Designing a minibinder against an Aureimonas phosphohistidine phosphatase

A proline sits at the start of a target helix in this site, with acidic side chains following it and arginines and histidines nearby. The target is a phosphohistidine phosphatase from Aureimonas, possibly a single domain of it, and the binder was a 65-residue miniprotein. All structures and outcomes here were computed, not measured, with each model judged at its binding interface.

Target sequence: MTTHLHLLRHAHSSWAEPGQRDHQRPLDERGRREATRLAGELAARPRAVDRVVCSTATRAVETFDLIRPALPNGFTVEWSDALYAEGVDAYFSALRSAPGSVLLVGHNPTLEELVDSLAPTVESSLQDGIGTANWLTLHHEPVGDDEGAWRLSEIWRP

Starting binder: SRPFYRRWARRLRRRIERNGGVDPEVIDDVKQFMRFRGYSARDIAAIDNKDDVYEFLNYLERRRQ

Predicted complex (target, then binder):
């Protein structure tokens, strides 16, 4: 079972060009600065990551590429159209597999819906939602003999 | 889920208040919400300014489902 879940909303992107497909919309300069600041934070205070599932949208791929050098070695990467095109069930499927720490790089509003579903008691911490390049960590805590609960342990914002 | 829609709308209002207005990022967030919830491209394209955003948020917060 996954014990730590990291969530990253892709960094800022703009509607740069007429006719540009949404899936291909790249980071803008603000987004590149946001992701660079996050990379600095991850380098200064490393987080364990065993597996990455990243949306195939260009803005998500570019965000991940900018932070990737600051992650510890030894993780796997899966590129997922489902995190771009499908609802919150795609995110649940991505987090369910192997034990350890997983990073999901994805999109709102579905990331907010996932957090609300996993950790409904964290509302006061998430009152302002998840902004671009925000990094969240949730951890799974056992509760009695039963399934455990997810608790939001970190929100980092650029 | 309808409770999530209302919660999402309230969160977005708080961001608008904190940021001092509706900017392109807010419009983008509304459009992405609408896309993931299956609104038509025509409805999504109709969100263009502050009044459109508030009208949509009012709609989400008032709906009983």
């Amino acid at each position: 079972m996954t014990t730590h879940l990291h969530l990253l909303r892709h960094a800022h992107s703009s509607w740069a060009e007429p006719g540009q497909r949404d899936h291909q919309r790249p980071l803008d300069e603000r987004g590149r600065r946001e992701a660079t600041r996050l990379a600095g934070e991850l380098a200064a205070r490393p987080r364990a990551v065993d597996r990455v599932v990243c949306s195939t949208a260009t803005r998500a791929v570019e965000t991940f590429d900018l932070i990737r050098p600051a992650l510890p070695n030894g993780f796997t990467v899966e590129w997922s159209d489902a995190l771009y095109a499908e609802g919150v069930d795609a995110y649940f499927s991505a987090l369910r597999s192997a034990p350890g720490s997983v990073l999901l790089v994805g999109h709102n509003p579905t990331l907010e819906e996932l957090v609300d579903s996993l950790a409904p008691t964290v509302e006061s911490s998430l009152q302002d939602g998840i902004g671009t390049a925000n990094w969240l960590t949730l951890h799974h805590e056992p509760v009695g003999d039963d399934e455990g609960a997810w608790r939001l342990s970190e929100i980092w914002r650029p | 889920s309808r409770p999530f829609y209302r919660r999402w709308a309230r969160r977005l209002r708080r961001r608008i208040e904190r940021n001092g207005g509706v900017d392109p990022e807010v419009i983008d967030d509304v459009k992405q919400f609408m896309r993931f919830r299956g609104y038509s491209a025509r409805d999504i394209a109709a969100i263009d300014n502050k009044d459109d955003v508030y009208e949509f948020l009012n709609y989400l917060e008032r709906r009983r489902q």

Each round mutated the reference, meaning the best design so far, and was compared with it.

Round 1. The mutations were F to L at position 4 and F to G at position 36. Binder F4 had rested on target P109, E112, E113 and D116, and F36 on Y84 and P109. Computed binding went down, with no reliable pose. Losing aromatic surface probably hurt, though neither mutation could be blamed alone.

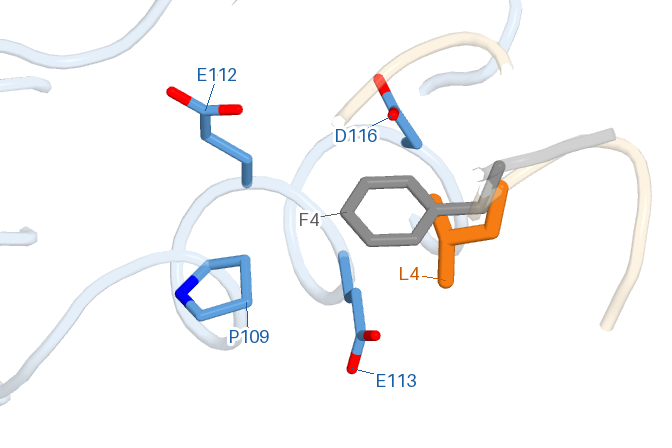
F to L at position 4 near target P109, E112, E113 and D116, with the old side chain gray, the new one orange and target residues blue. Only one of the repeated predictions is pictured each time, with dashes for its possible hydrogen bonds; the text counts only contacts that most of the models share.

Round 2. R to N at position 18 came with R to F at position 37. Binder R18 had grazed target D128, and R37 had formed a salt bridge with E113. Predicted binding was essentially unchanged, so the reference stayed. N18 hydrogen-bonded to target D128 and F37 lay against P109, perhaps offsetting the lost bridge.

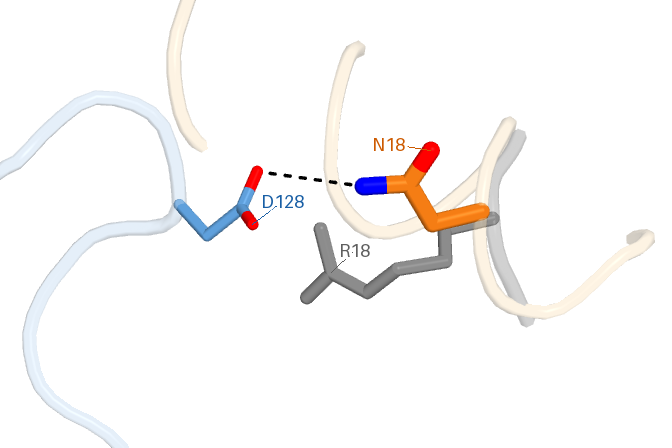
R to N at position 18, beside target D128.

Round 3. F to Y at position 4 added a hydroxyl to the ring lying on target P109, E112, E113 and D116. The calculation disfavored it and could not place the binder confidently. The hydroxyl may have been hard to accommodate in this spot.

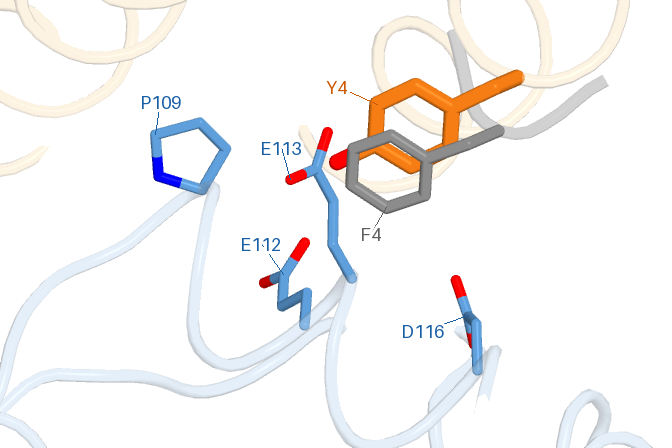
F to Y at position 4, with target P109, E112, E113 and D116.

Round 4. Next came R to A at position 11. This arginine had made salt bridges with target E112 and D116, hydrogen-bonded to the L126 backbone and leaned on L126 and Q127. Predicted binding was reduced and the pose became uncertain, presumably because alanine had neither the charge nor the reach for those partners.

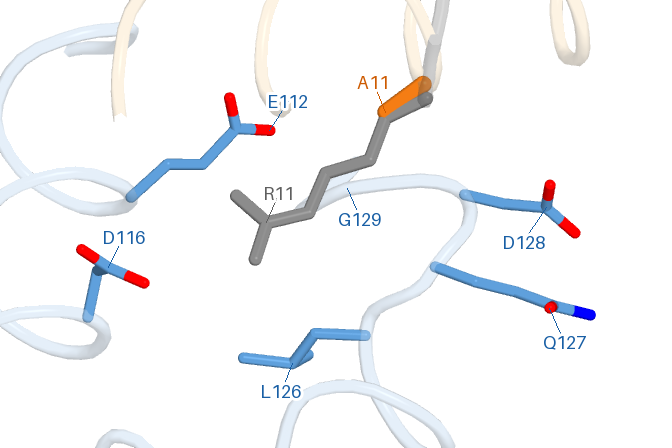
R to A at position 11, with target E112, D116, L126 and Q127.

Round 5. R to K at position 18 was paired with D to E at position 28. Binder R18 had only brushed target D128, while D28 had bridged to R25. The modelled interaction got stronger, and this became the reference. K18 formed a salt bridge with target D128, and E28 reached both R25 and R59, despite nearing the acidic D22. Better charge pairing at either position could explain the gain.

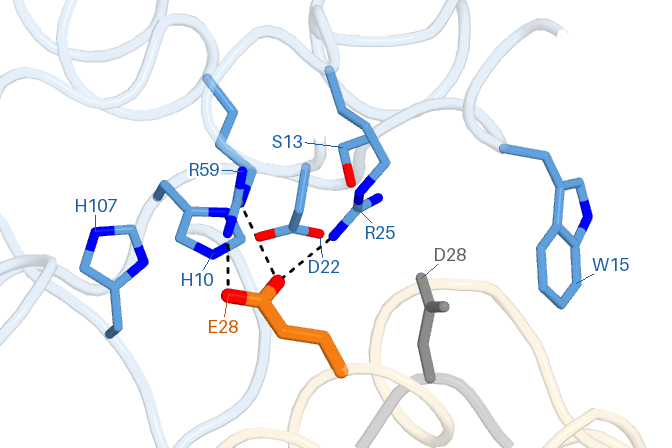
D to E at position 28, with target D22, R25 and R59.

Round 6. R to L at position 10 replaced a residue with no consistent target contact. The predicted effect was negative. Leucine made no steady contact either, and binder R7 lost its packing against target E123. The contacts offered no clear explanation.

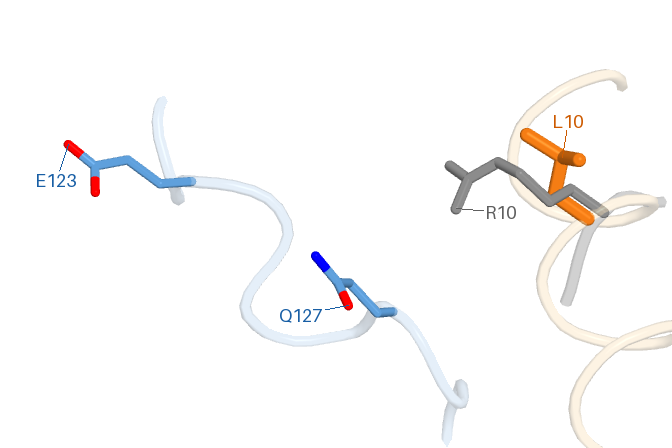
R to L at position 10, with target E123 and Q127.

Round 7. The mutations were R to Y at position 35 and F to W at position 36. Binder R35 had hydrogen-bonded to the backbone of target Y84 and A85, and F36 now lay along A85, E86 and G87. Computed binding went down. Y35 touched target D22 and hydrogen-bonded to Y84, while W36 packed against Y84. Contacts changed elsewhere too, suggesting that the bulky pair shifted the binder.

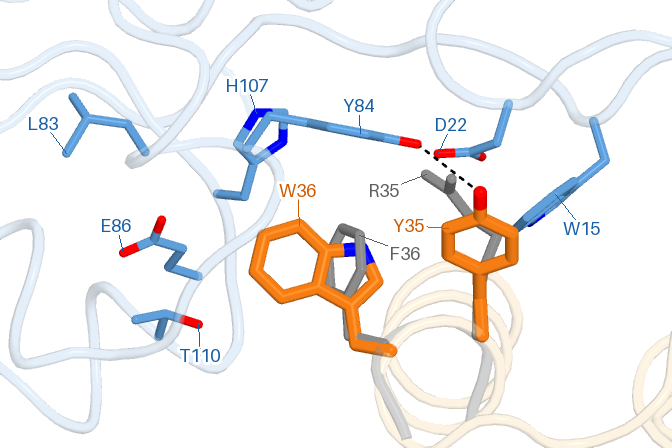
R to Y at position 35 and F to W at position 36, with the old binder laid onto the new pose near target D22, Y84 and E86.

Round 8. D to P at position 29 removed a salt bridge with target R9. The calculation favored the mutation, and it was carried forward. P29 settled against target N108, and the backbone of binder E25 gained a hydrogen bond to R9. Proline often strains a helix, but its compact ring apparently suited this spot better than a charge.

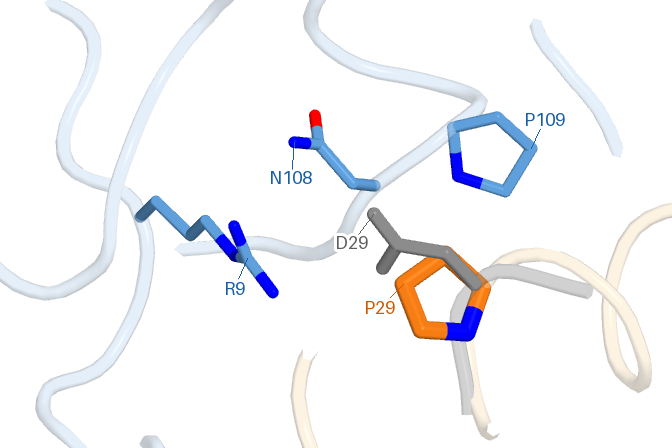
D to P at position 29, with target R9, N108 and P109.

Round 9. W to F at position 8 shrank an aromatic residue resting on target P109. Predicted binding was sharply reduced. F8 still touched P109, but binder F33 no longer did, and D23 and E25 lost polar contacts. The larger ring may have helped hold the surrounding interface in position.

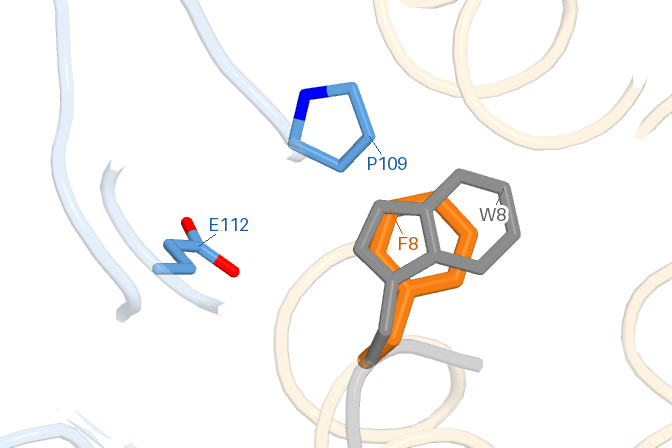
W to F at position 8, with target P109 and E112.

Round 10. D to E at position 23 accompanied E to Y at position 25. Binder D23 had engaged target H12 and R30, while E25 had bridged to R9 and R25 and contacted H12, S13 and T132. The modelled interaction got much weaker, with no dependable pose. Losing an acid among arginines was a plausible cause, though the mutations were not separated.

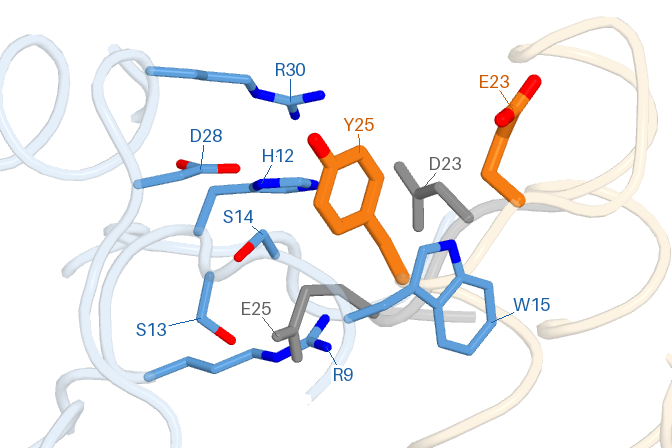
D to E at position 23 and E to Y at position 25, laid onto the earlier pose near target R9, H12, S13 and R30.

Round 11. F to R at position 4 was combined with R to M at position 7. Binder F4 had covered target P109 and the neighboring acids, while R7 had only skimmed D116. The predicted effect was strongly negative, and no trustworthy pose emerged. Loss of the ring was the likelier cause, given its broader contact.

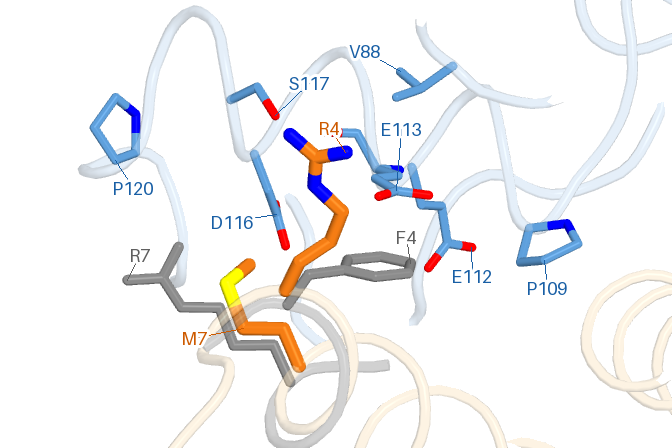
F to R at position 4 and R to M at position 7, laid onto the earlier pose near target P109, E112, E113 and D116.

Round 12. This round made F to Y at position 36 and R to N at position 37. Binder F36 had lain on target A85, E86 and G87, and R37 had scarcely reached E113. Computed binding went far down, leaving the placement uncertain. The added hydroxyl or the lost charge could have been responsible.

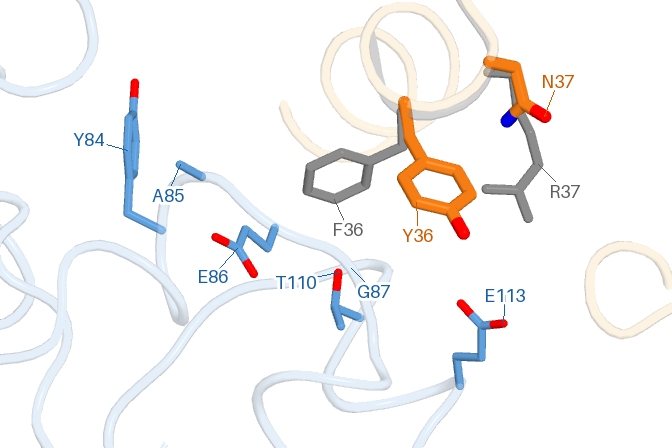
F to Y at position 36 and R to N at position 37, laid onto the earlier pose near target A85, E86, G87 and E113.

Round 13. P to M at position 29 changed the residue nestled against target N108. It was heavily disfavored by the calculation, which gave no convincing pose. Methionine may have been too long for the space, or lacked a backbone constraint that proline supplied.

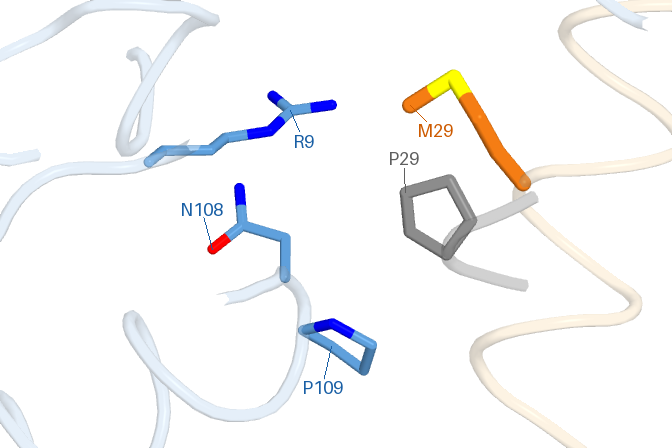
P to M at position 29, with target R9, N108 and P109.

Round 14. P to D at position 24 came with F to I at position 36. Binder P24 had packed against target S14 and W15, and F36 against A85, E86 and G87. Predicted binding was greatly improved, making this the reference. D24 hydrogen-bonded to target H12, I36 retained A85 and E86, and binder Q32 gained contact with N108, although K18 and D23 lost their salt bridges. The second helix may have seated better, but the credit could not be divided.

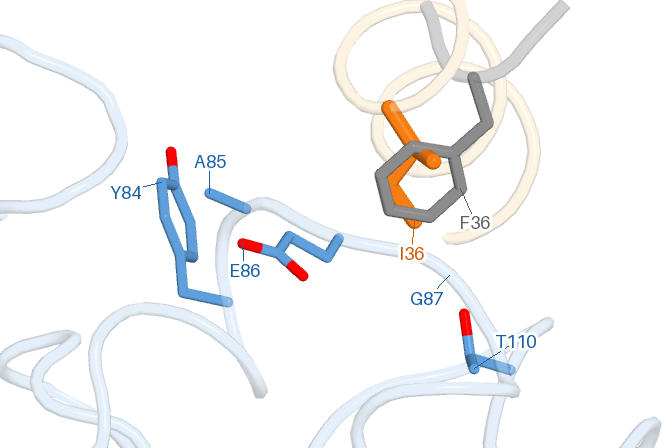
F to I at position 36, with target Y84, A85, E86 and G87.

Round 15. The mutations were F to M at position 4, which had packed on target P109 and the adjacent acids, and I to H at position 36, which had touched A85 and E86. The modelled interaction got far weaker, with no secure pose. Either a flexible chain at position 4 or a polar ring at position 36 might have spoiled the packing.

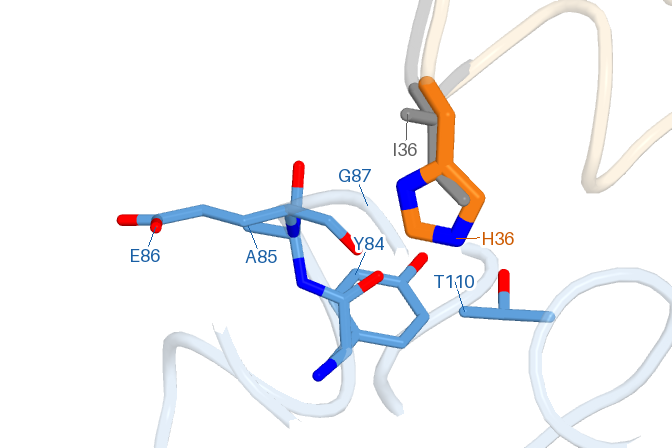
I to H at position 36, laid onto the earlier pose near target A85, E86 and G87.

Round 16. F to R at position 4 was tried alone, replacing the ring on target P109, E112, E113 and D116. Computed binding went down steeply, and the binder could not be reliably placed. Despite the surrounding acids, this position seemed to need a flat, nonpolar surface more than a positive charge.

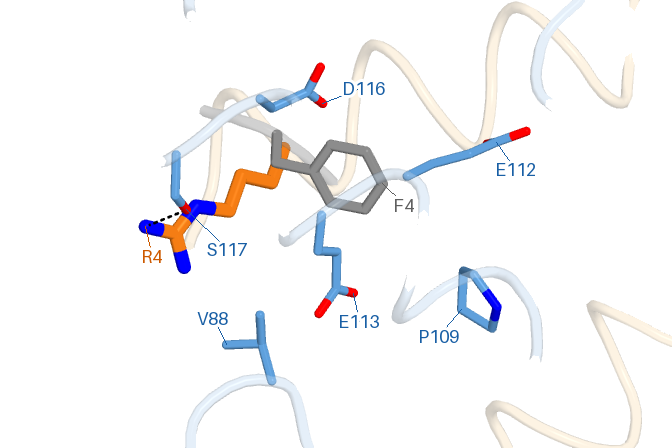
F to R at position 4, with target P109, E112, E113 and D116.

Round 17. W to F at position 8 and F to W at position 33 swapped two binder rings that had both touched target P109. Predicted binding was greatly reduced, and the pose was unresolved. Total bulk was the same, so its placement probably mattered.

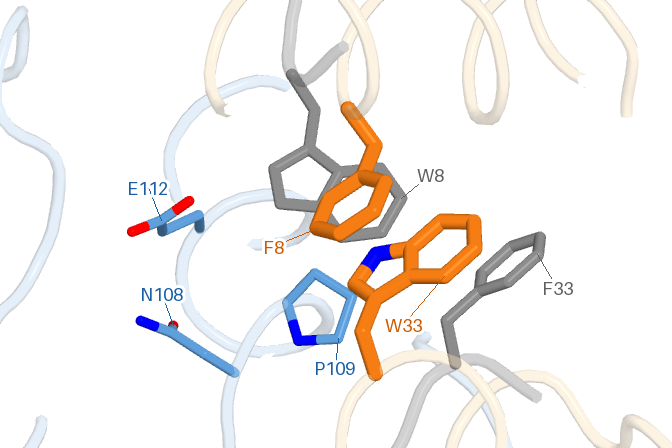
W to F at position 8 and F to W at position 33, laid onto the earlier pose near target N108, P109 and E112.

Round 18. E to D at position 25 shortened the acid paired with target R9. The calculation disfavored it. D25 bridged to target R30 instead, and binder Y5 lost its contacts with E113, although the first helix gained others. Glutamate's extra length probably helped it reach R9.

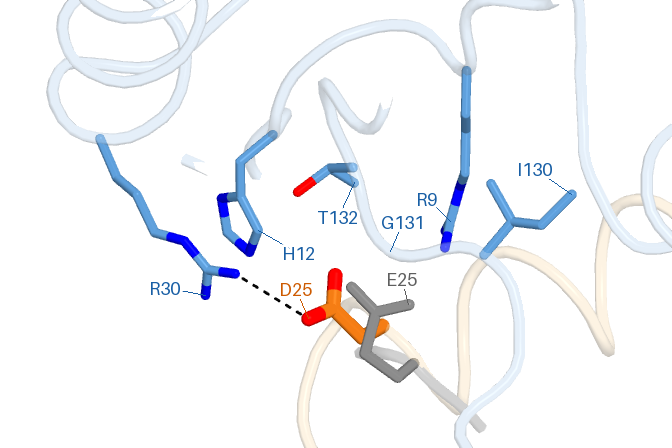
E to D at position 25, with target R9, H12 and R30.

Round 19. W to F at position 8 was repeated on the current reference, where tryptophan still rested on target P109. The predicted effect was negative, though milder than in round 9. F8 kept that contact and binder I27 gained one with target W15. The contacts did not explain the drop, but phenylalanine may have covered the proline less fully.

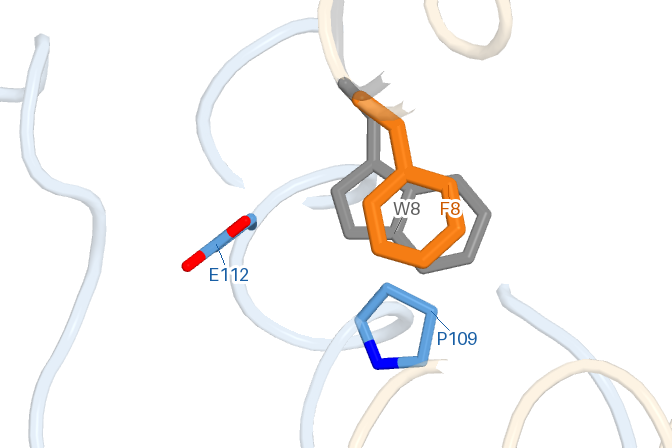
W to F at position 8, with target P109 and E112.

The best design came from round 14, with a confident modelled interface and far better predicted binding than the start. It carried R to K at position 18, P to D at position 24, D to E at position 28, D to P at position 29 and F to I at position 36.

Final binder: SRPFYRRWARRLRRRIEKNGGVDDEVIEPVKQFMRIRGYSARDIAAIDNKDDVYEFLNYLERRRQ

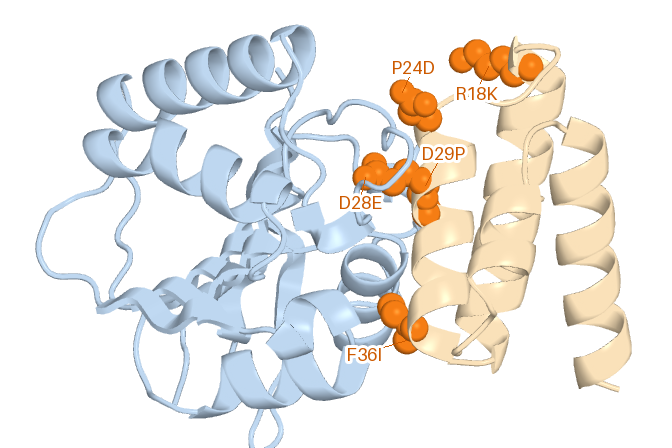
The final complex, with the target pale blue, the binder pale orange and side chains that differ from the start as orange spheres.

The predictions favor a binder that surrounds target P109 with aromatic rings: phenylalanine at position 4, tryptophan at position 8 and, as modelled here, phenylalanine at position 33. Beside this cluster, they favor arginine at position 11 to meet target E112.

On the second helix, they favor glutamate at position 25 for target R9 and a compact proline at position 29 against N108. The best model also has E28 reaching target R9, R25 and R59, D24 at H12, and I36 on A85 and E86, although each of those arrived alongside another mutation.

The calculations argue against tyrosine or arginine at position 4, a smaller ring at position 8, leucine at position 10, alanine at position 11, a shorter acid at position 25 and methionine at position 29. Even a mutation that kept the charge or aromatic character could lower predicted binding, so length and shape deserve as much care as chemistry.